The target is a PKD domain-containing protein from Brevibacterium.

Target sequence: MTNRRTAFWADASVRYIDLTLFDIPVRVRATPVAYAWDFGDGTTERTTSPGSRPRSVQDARIHHTYSEPGIVTVTLTTYYAGMYSVDGGPWLTIPGQAAVPSAPLELEVFRYHRFLVEEDCLDSPDSPDCSAPEG

Starting binder sequence: NEANAPMVMTLDVDDDNEDEKLALAKWPLLAAARRYLKARGLRSVPVLIRVRKNGEVRERRGTVYMDENGRVYLEEEEQ

The two are predicted to dock like this:
């Protein structure tokens, strides 16, 4: 619905990946530390909070209001600080941060959305007002 | 091709999270390559990235370059 909030949140869980470098096992622990939201309408926002799934769209910690109906592509870039462990050894800091874009989320914005009762995101997680890009 | 043996990375993934895992894996690869280049006084090293998915292995070749300031970047070969 144009002129209505759309709620957004990210999965802030720590990521573990297992790989080998020179045939040596390495485990990476990547911790989200920042988020760059691209709402697909020329608007971006940066947060240090992932937000959370709200009980209703009015309570959304991260939200955006679209002014035009249509389909937008929403992308989240998550910035990770990381540590690694070689062959089960101690965790060591990886310098810098990794920027990881989400898969694009296509979101349909409706002009007539205000005729629908505003949904509680906890009771209707598939509601168009309760969208979260994969991050 | 440089005379150096490539740095080899192998990553096991499934279909639903390959892009995320690969992006996260390239980060420690770059960190390791930076240390390798500094230790040997080199400015580039070839790399081989293996992604194992559903029992199949796909390889991509590239090169990690280090600039004058010690910053590294990966250039993958076009397929």
């Amino acid at each position: 619905m144009t002129n209505r909030r759309t709620a957004f949140w990210a999965d802030a869980s720590v990521r573990y990946i297992d790989l080998t470098l020179f045939d040596i096992p390495v485990r990476v622990r990547a911790t989200p530390v920042a988020y760059a939201w691209d709402f697909g309408d020329g608007t971006t926002e940066r947060t240090t909070s992932p937000g959370s799934r709200p009980r209703s769209v009015q309570d959304a910690r991260i939200h955006h209001t679209y002014s035009e109906p249509g389909i937008v592509t929403v992308t989240l870039t998550t910035y990770y600080a990381g540590m690694y462990s070689v062959d089960g050894g101690p965790w060591l800091t990886i310098p810098g941060q990794a920027a990881v874009p989400s898969a694009p989320l296509e979101l349909e914005v409706f002009r007539y959305h205000r005729f629908l009762v505003e949904e509680d995101c906890l009771d209707s997680p598939d509601s168009p007002d309760c969208s979260a890009p994969e991050g | 091709n440089e005379a150096n043996a490539p740095m080899v990375m192998t990553l096991d993934v499934d279909d639903d999270n390959e892009d995320e895992k690969l992006a996260l894996a390239k980060w420690p690869l770059l960190a390791a390559a930076r240390r390798y280049l500094k230790a040997r006084g080199l400015r580039s090293v070839p790399v081989l990235i293996r992604v194992r998915k559903n029992g199949e292995v796909r390889e991509r070749r590239g090169t990690v370059y280090m600039d004058e300031n010690g910053r590294v970047y990966l250039e993958e070969e076009e397929q």

Nothing was measured in the laboratory: every structure and outcome here is a computed prediction.

The first step applied A23P+L24F+L29R to the binder's first helix, and predicted affinity decreased sharply. A23 had rested on target V100, L24 had nestled among target R15, I17, A30, Y80 and V100, and L29 had grazed target L21. The variant could not be placed reliably. Proline may have distorted the helix, phenylalanine crowded its site, or arginine brought charge to a nonpolar surface. The starting design remained the parent, the best so far and the basis for the next step.

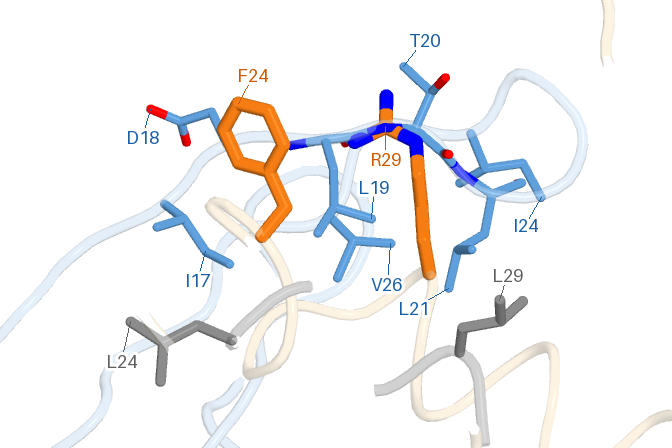
L24F and L29R, laid onto the parent's pose near target I17, L19, L21 and V26, with old side chains gray, new ones orange and target residues blue. Dashes in these pictures mark polar contacts in a single prediction; a bond that most other predictions lack is treated as absent in the text.

With M9S+L29E, the binder was far less likely to bind, by the model. M9, on its first strand, had lain against target L19 and L21. Both changes put polar groups beside these leucines, which may explain why no dependable pose emerged.

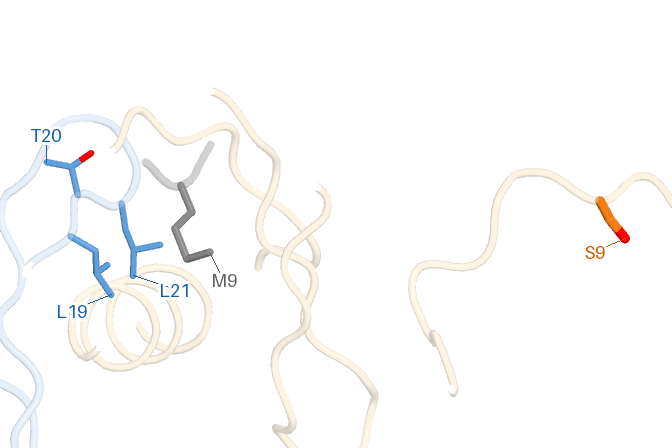
M9S, laid onto the parent's pose beside target L19, T20 and L21.

M9L+D12A+L37I left predicted affinity about the same, and the parent was kept. Leucine reproduced methionine's contacts with target L19 and L21, as suits a nonpolar residue of similar size. Binder position 12 still only brushed target D18, and position 37 had no lasting contact.

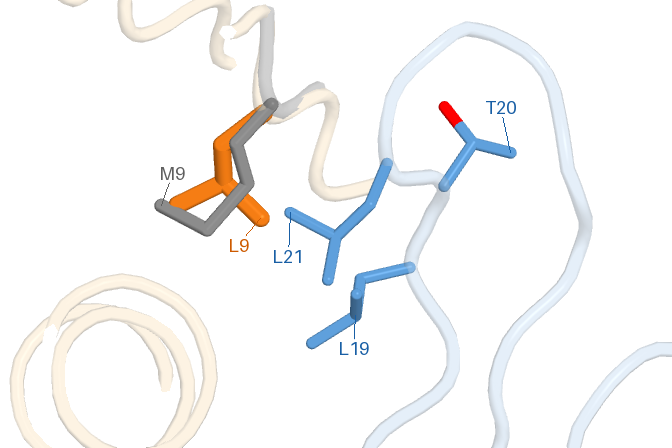
M9L beside target L19, T20 and L21.

D12N+L29F+A32F gave a better predicted binder, which became the parent. On the binder's helix, L29 and A32 had scarcely reached target L21, whereas both phenylalanines packed against it. N12 stayed at the fringe of target D18. Fuller burial of the leucine is a plausible cause, although removing an acid near D18 could also have helped.

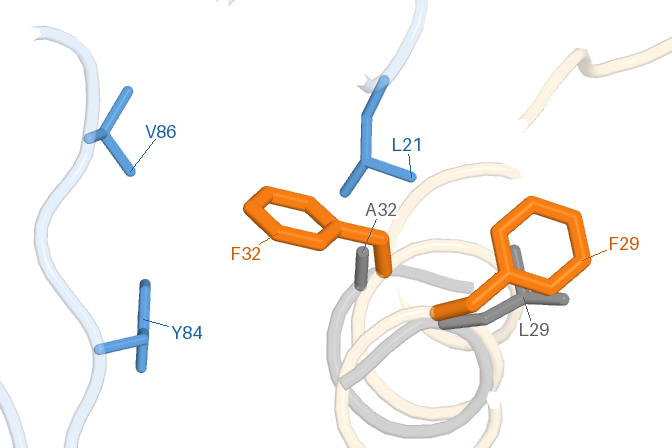
A32F and L29F with target L21, Y84 and V86.

After M7L+P28G, the modelled interaction got stronger, and both changes were carried forward. L7 on the strand drew back from target F22, and G28 on the helix kept little of proline's contact with target V28 and I94. Elsewhere, binder V8 settled against F22 and A31 against target Y84 and I94. Binder M9 lost its packing on target L21, E20 its packing on R15, and W27 its hydrogen bond to the P95 backbone. Removing proline may have let the helix reseat, but neither change was tested alone.

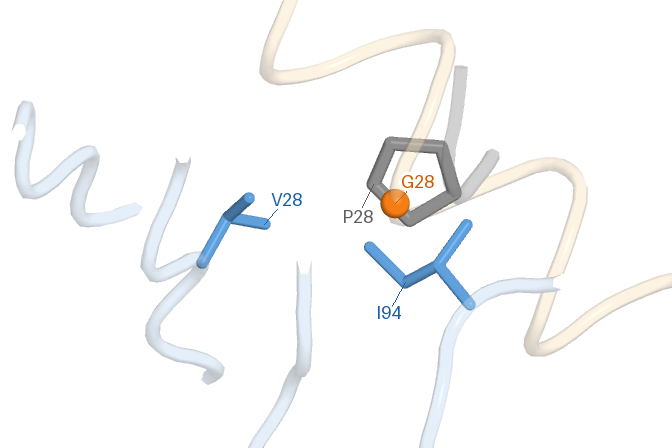
P28G beside target V28 and I94.

The T10V+K21L variant was expected to be a much weaker binder. On the strand, V10 kept the backbone hydrogen bond to target T20 and added packing there, while on the helix, leucine made less contact with target I17 than lysine had. Binder V8 lost both its backbone bond and its packing with target F22. New nonpolar contacts, including binder F32 with target V86, apparently could not offset the loosened strand pairing.

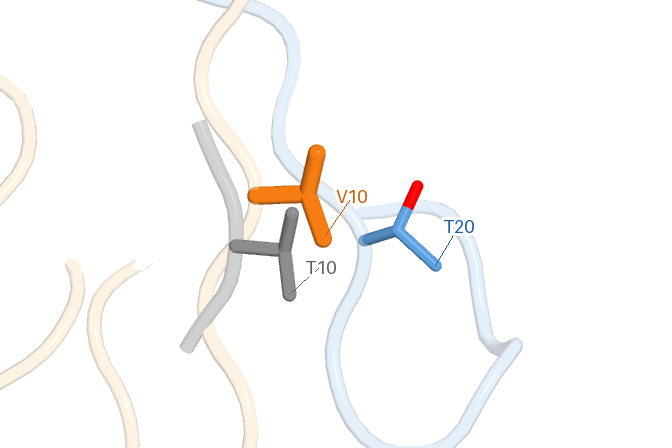
T10V beside target T20.

Predicted affinity decreased steeply with M9L+D15I+W27F. Binder W27 had spread across target Y80, A81, G82, I94, Q97 and A98; phenylalanine gave up Y80 and picked up G96. The binder's strand also slid by two residues: N12 replaced T10 as the backbone partner of target T20, L9 moved from target L19 to F22, and V8 lost F22. The slip may explain the loss, though its cause was unclear. Binder I15, in a loop, made no steady contact.

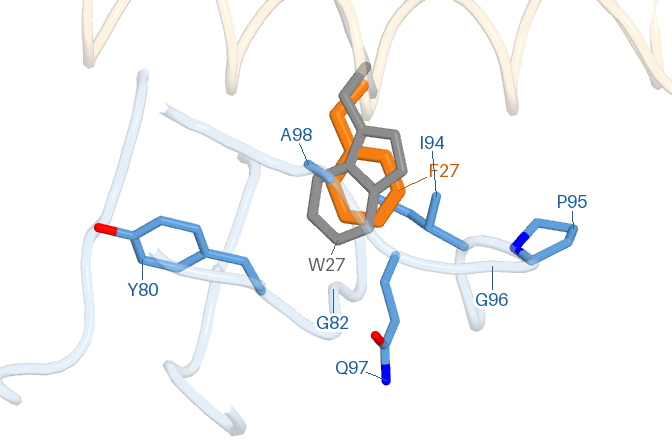
W27F among target Y80, G82, I94, G96 and A98.

M9L+L11M+W27F made a poorer predicted binder. Here L9 lay on target L19 and L21, and F27 again traded target Y80 for G96. M11, on the binder's strand, skimmed target I17, D18 and L19 just as leucine had. The smaller ring or the more flexible methionine might have been responsible, but the contacts did not settle it.

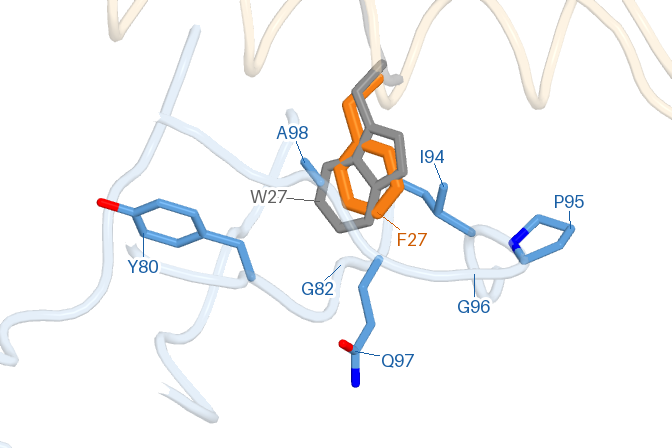
W27F with target Y80, I94, Q97 and A98.

With M9I+L24A, the modelled interaction got much weaker. No reliable complex was found. Alanine could hardly fill the space that binder L24 had occupied among target I17, A30, Y80 and V100, and branched isoleucine may also have fitted target L19 differently from methionine.

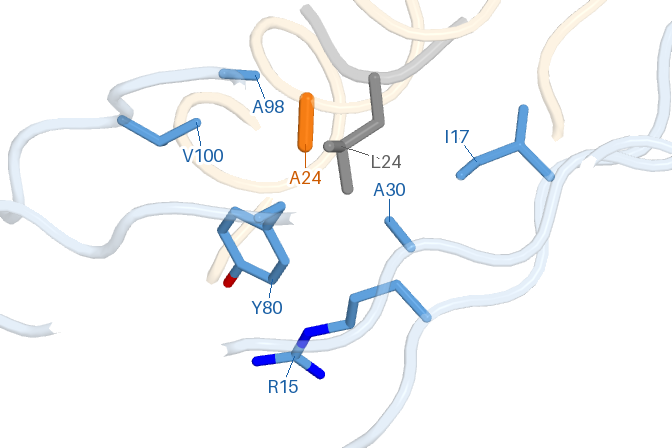
L24A among target R15, I17, A30, Y80 and V100.

M9L+W27F+R71D was about as likely to bind as the parent, by the model, and was not adopted. L9 and F27 made the same contacts as in the preceding W27F variant, and position 71, on the binder's fourth strand, stayed clear of the target. Phenylalanine could therefore serve at 27. This shifted suspicion for the earlier losses toward D15I and L11M, unless R71D was compensating indirectly.

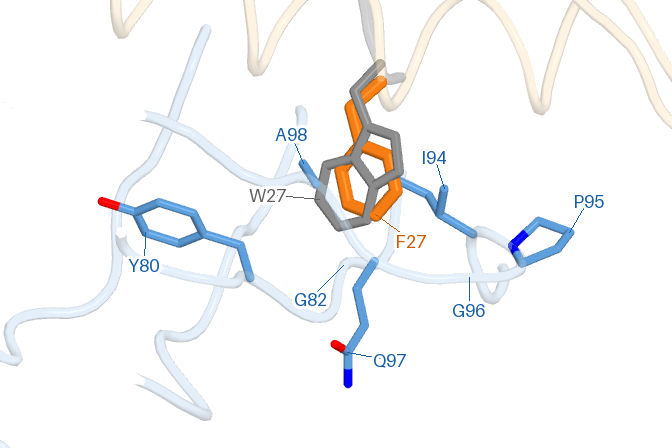
W27F beside target Y80, G82, I94 and Q97.

L7Q+L11F+L24S produced a far poorer predicted binder. Its position on the target was uncertain. Binder L7 and L11 had touched the target only lightly, so the likeliest cause was small, polar serine in the largely nonpolar site of L24, though a bulky ring at 11 could have contributed.

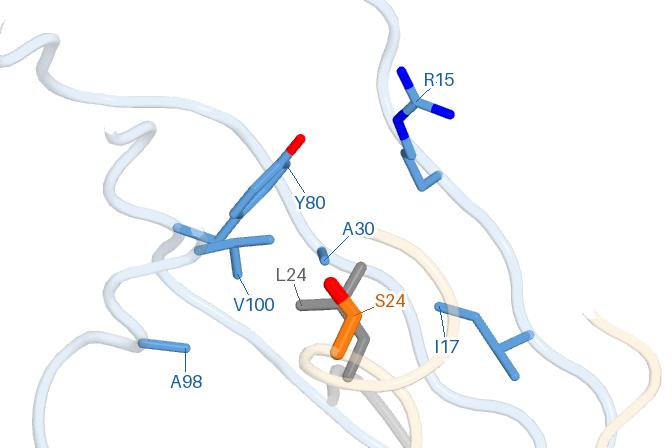
L24S facing target R15, I17, A30, Y80 and V100.

W27S+F32D+R34Q was also expected to be a much weaker binder, and it yielded no trustworthy pose. Serine removed the ring that had covered the target around G82 and I94, and aspartate put a charge where binder F32 had met target L21. Either seems more costly than altering R34, a helix residue that only grazed target P95.

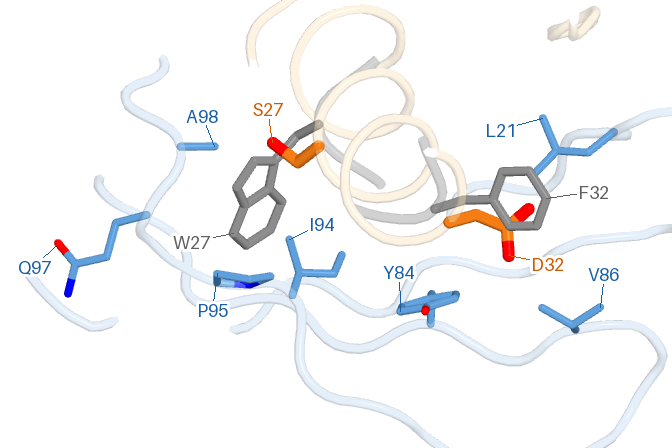
W27S and F32D with target L21, Y84, I94, Q97 and A98.

Predicted affinity held roughly steady with L11I+R35N, so the parent stayed. Binder I11 kept the light touch on target I17, D18 and L19. On the helix, R35 had leaned on target L92, whereas asparagine hydrogen-bonded to target Y84, perhaps an even exchange.

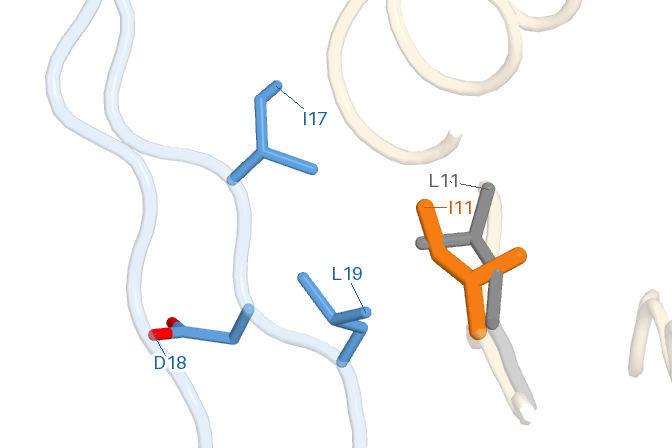
L11I beside target I17, D18 and L19.

The modelled interaction got weaker with L7R+K21A+L24V. Valine retained only target I17 from the site that leucine had filled, and A21 lost lysine's packing on that same residue. Binder R7 now lay against target F22 while V8 lost its packing there, and F32 reached target F22 and V26. The shorter helix side chains probably left too much surface uncovered for these gains to compensate.

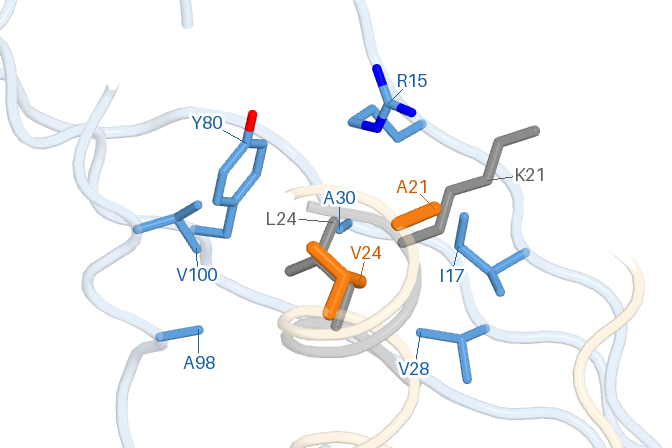
L24V and K21A near target R15, I17, A30, Y80 and V100.

A25D+F32A left the binder far less likely to bind, by the model, with no convincing placement. Binder A25 had sat on the helix just within reach of target I17 and L19, where a carboxylate would be costly to bury. F32A also removed a ring from target L21, so either change might have done the damage.

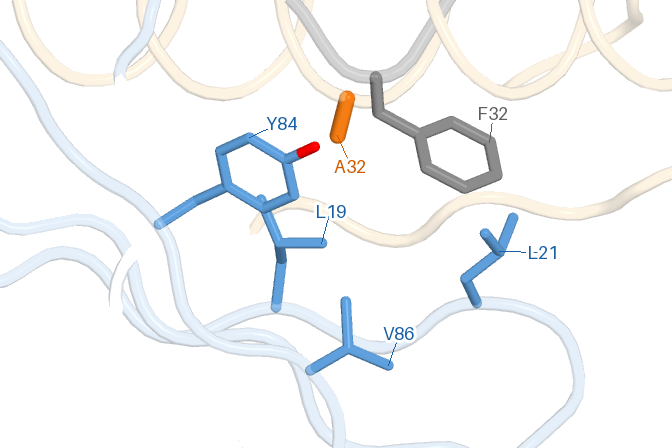
F32A with target L19, L21, Y84 and V86.

With M9L+W27L+F32A, predicted affinity decreased greatly. L9 kept target L19, but L27 held only target I94, Q97 and A98, leaving Y80, A81 and G82. A32 hardly reached target L21, and binder A23 and L24 both lost target V100. Removing two rings together seems to have unseated the helix.

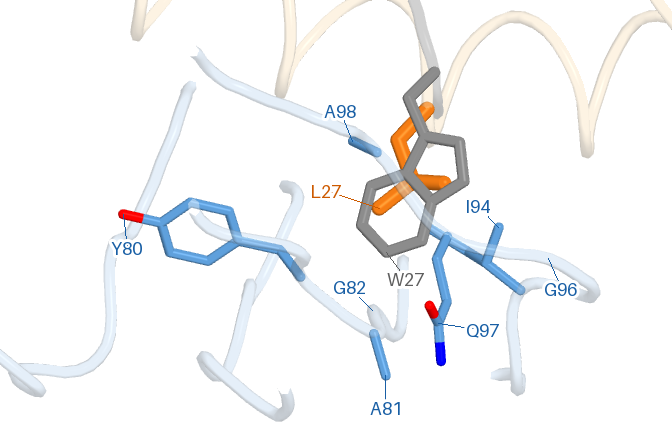
W27L among target Y80, A81, G82, I94, Q97 and A98.

L7E+V8I+M9L, all on the first strand, gave a much poorer predicted binder. I8 lost valine's backbone bond and most of its contact with target F22, which E7 and L9 now packed against. Binder N12 again displaced T10 opposite target T20. As M9L had been tolerated elsewhere, its neighbours may have helped tip the strand out of register.

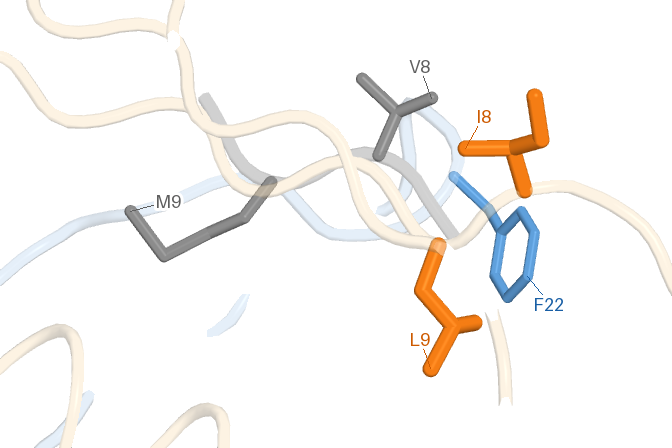
V8I and M9L near target F22, with the old binder laid onto the new pose.

K21R+A31I+R34A, all on the helix, was expected to be a weaker binder. R21 kept target I17 and added a hydrogen bond to the target Y16 backbone. I31 extended from target Y84 and I94 to P95, which position 34 no longer touched. Binder E20 also gained a hydrogen bond to target Y80. These mostly added contacts did not explain the loss.

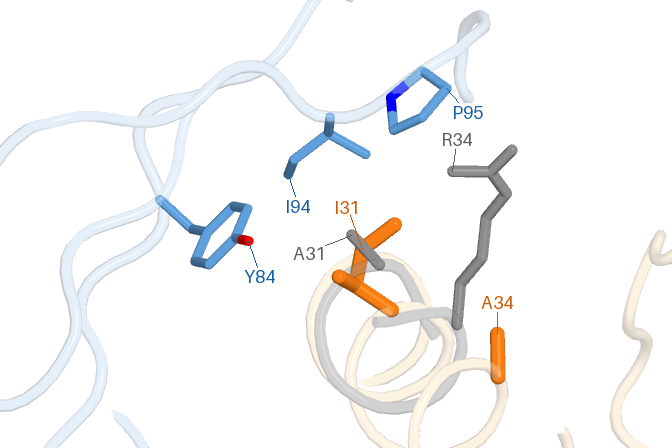
A31I and R34A beside target Y84, I94 and P95.

The best design overall carried M7L+D12N+P28G+L29F+A32F. It had a confidently modelled interface and was a far better predicted binder than the start.

Final binder sequence: NEANAPLVMTLNVDDDNEDEKLALAKWGFLAFARRYLKARGLRSVPVLIRVRKNGEVRERRGTVYMDENGRVYLEEEEQ

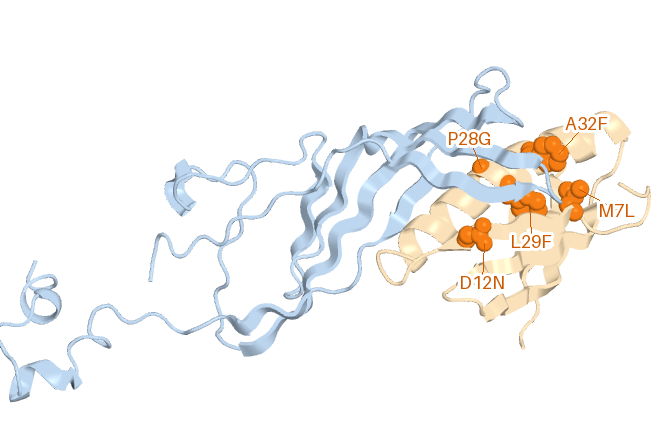
The final complex, with the target pale blue, the binder pale orange and side chains that differ from the start shown as orange spheres.

For this target, the predictions favored a paired strand beside a helix with a nonpolar face. The strand was best with binder V8 and T10 bonded through their backbones to target F22 and T20, and with methionine or leucine at 9 covering target L19. On the helix, the model preferred leucine at 24, among target I17, A30, Y80 and V100, and an aromatic ring at 27, over target G82, I94 and A98. Phenylalanines at 29 and 32 against target L21, and glycine at 28, arrived with the improvements, although always alongside other changes. Around these, binder E20 formed a salt bridge with target R15, K21 lay on I17, the small A23 and A31 met V100 and Y84 respectively, and R35 rested on L92.

The predictions disfavored variants that replaced L24, removed the ring at 27 or 32, put charge against the target's nonpolar patch, or loosened or shifted the strand pairing. Extra contacts at the margins did not by themselves raise predicted affinity.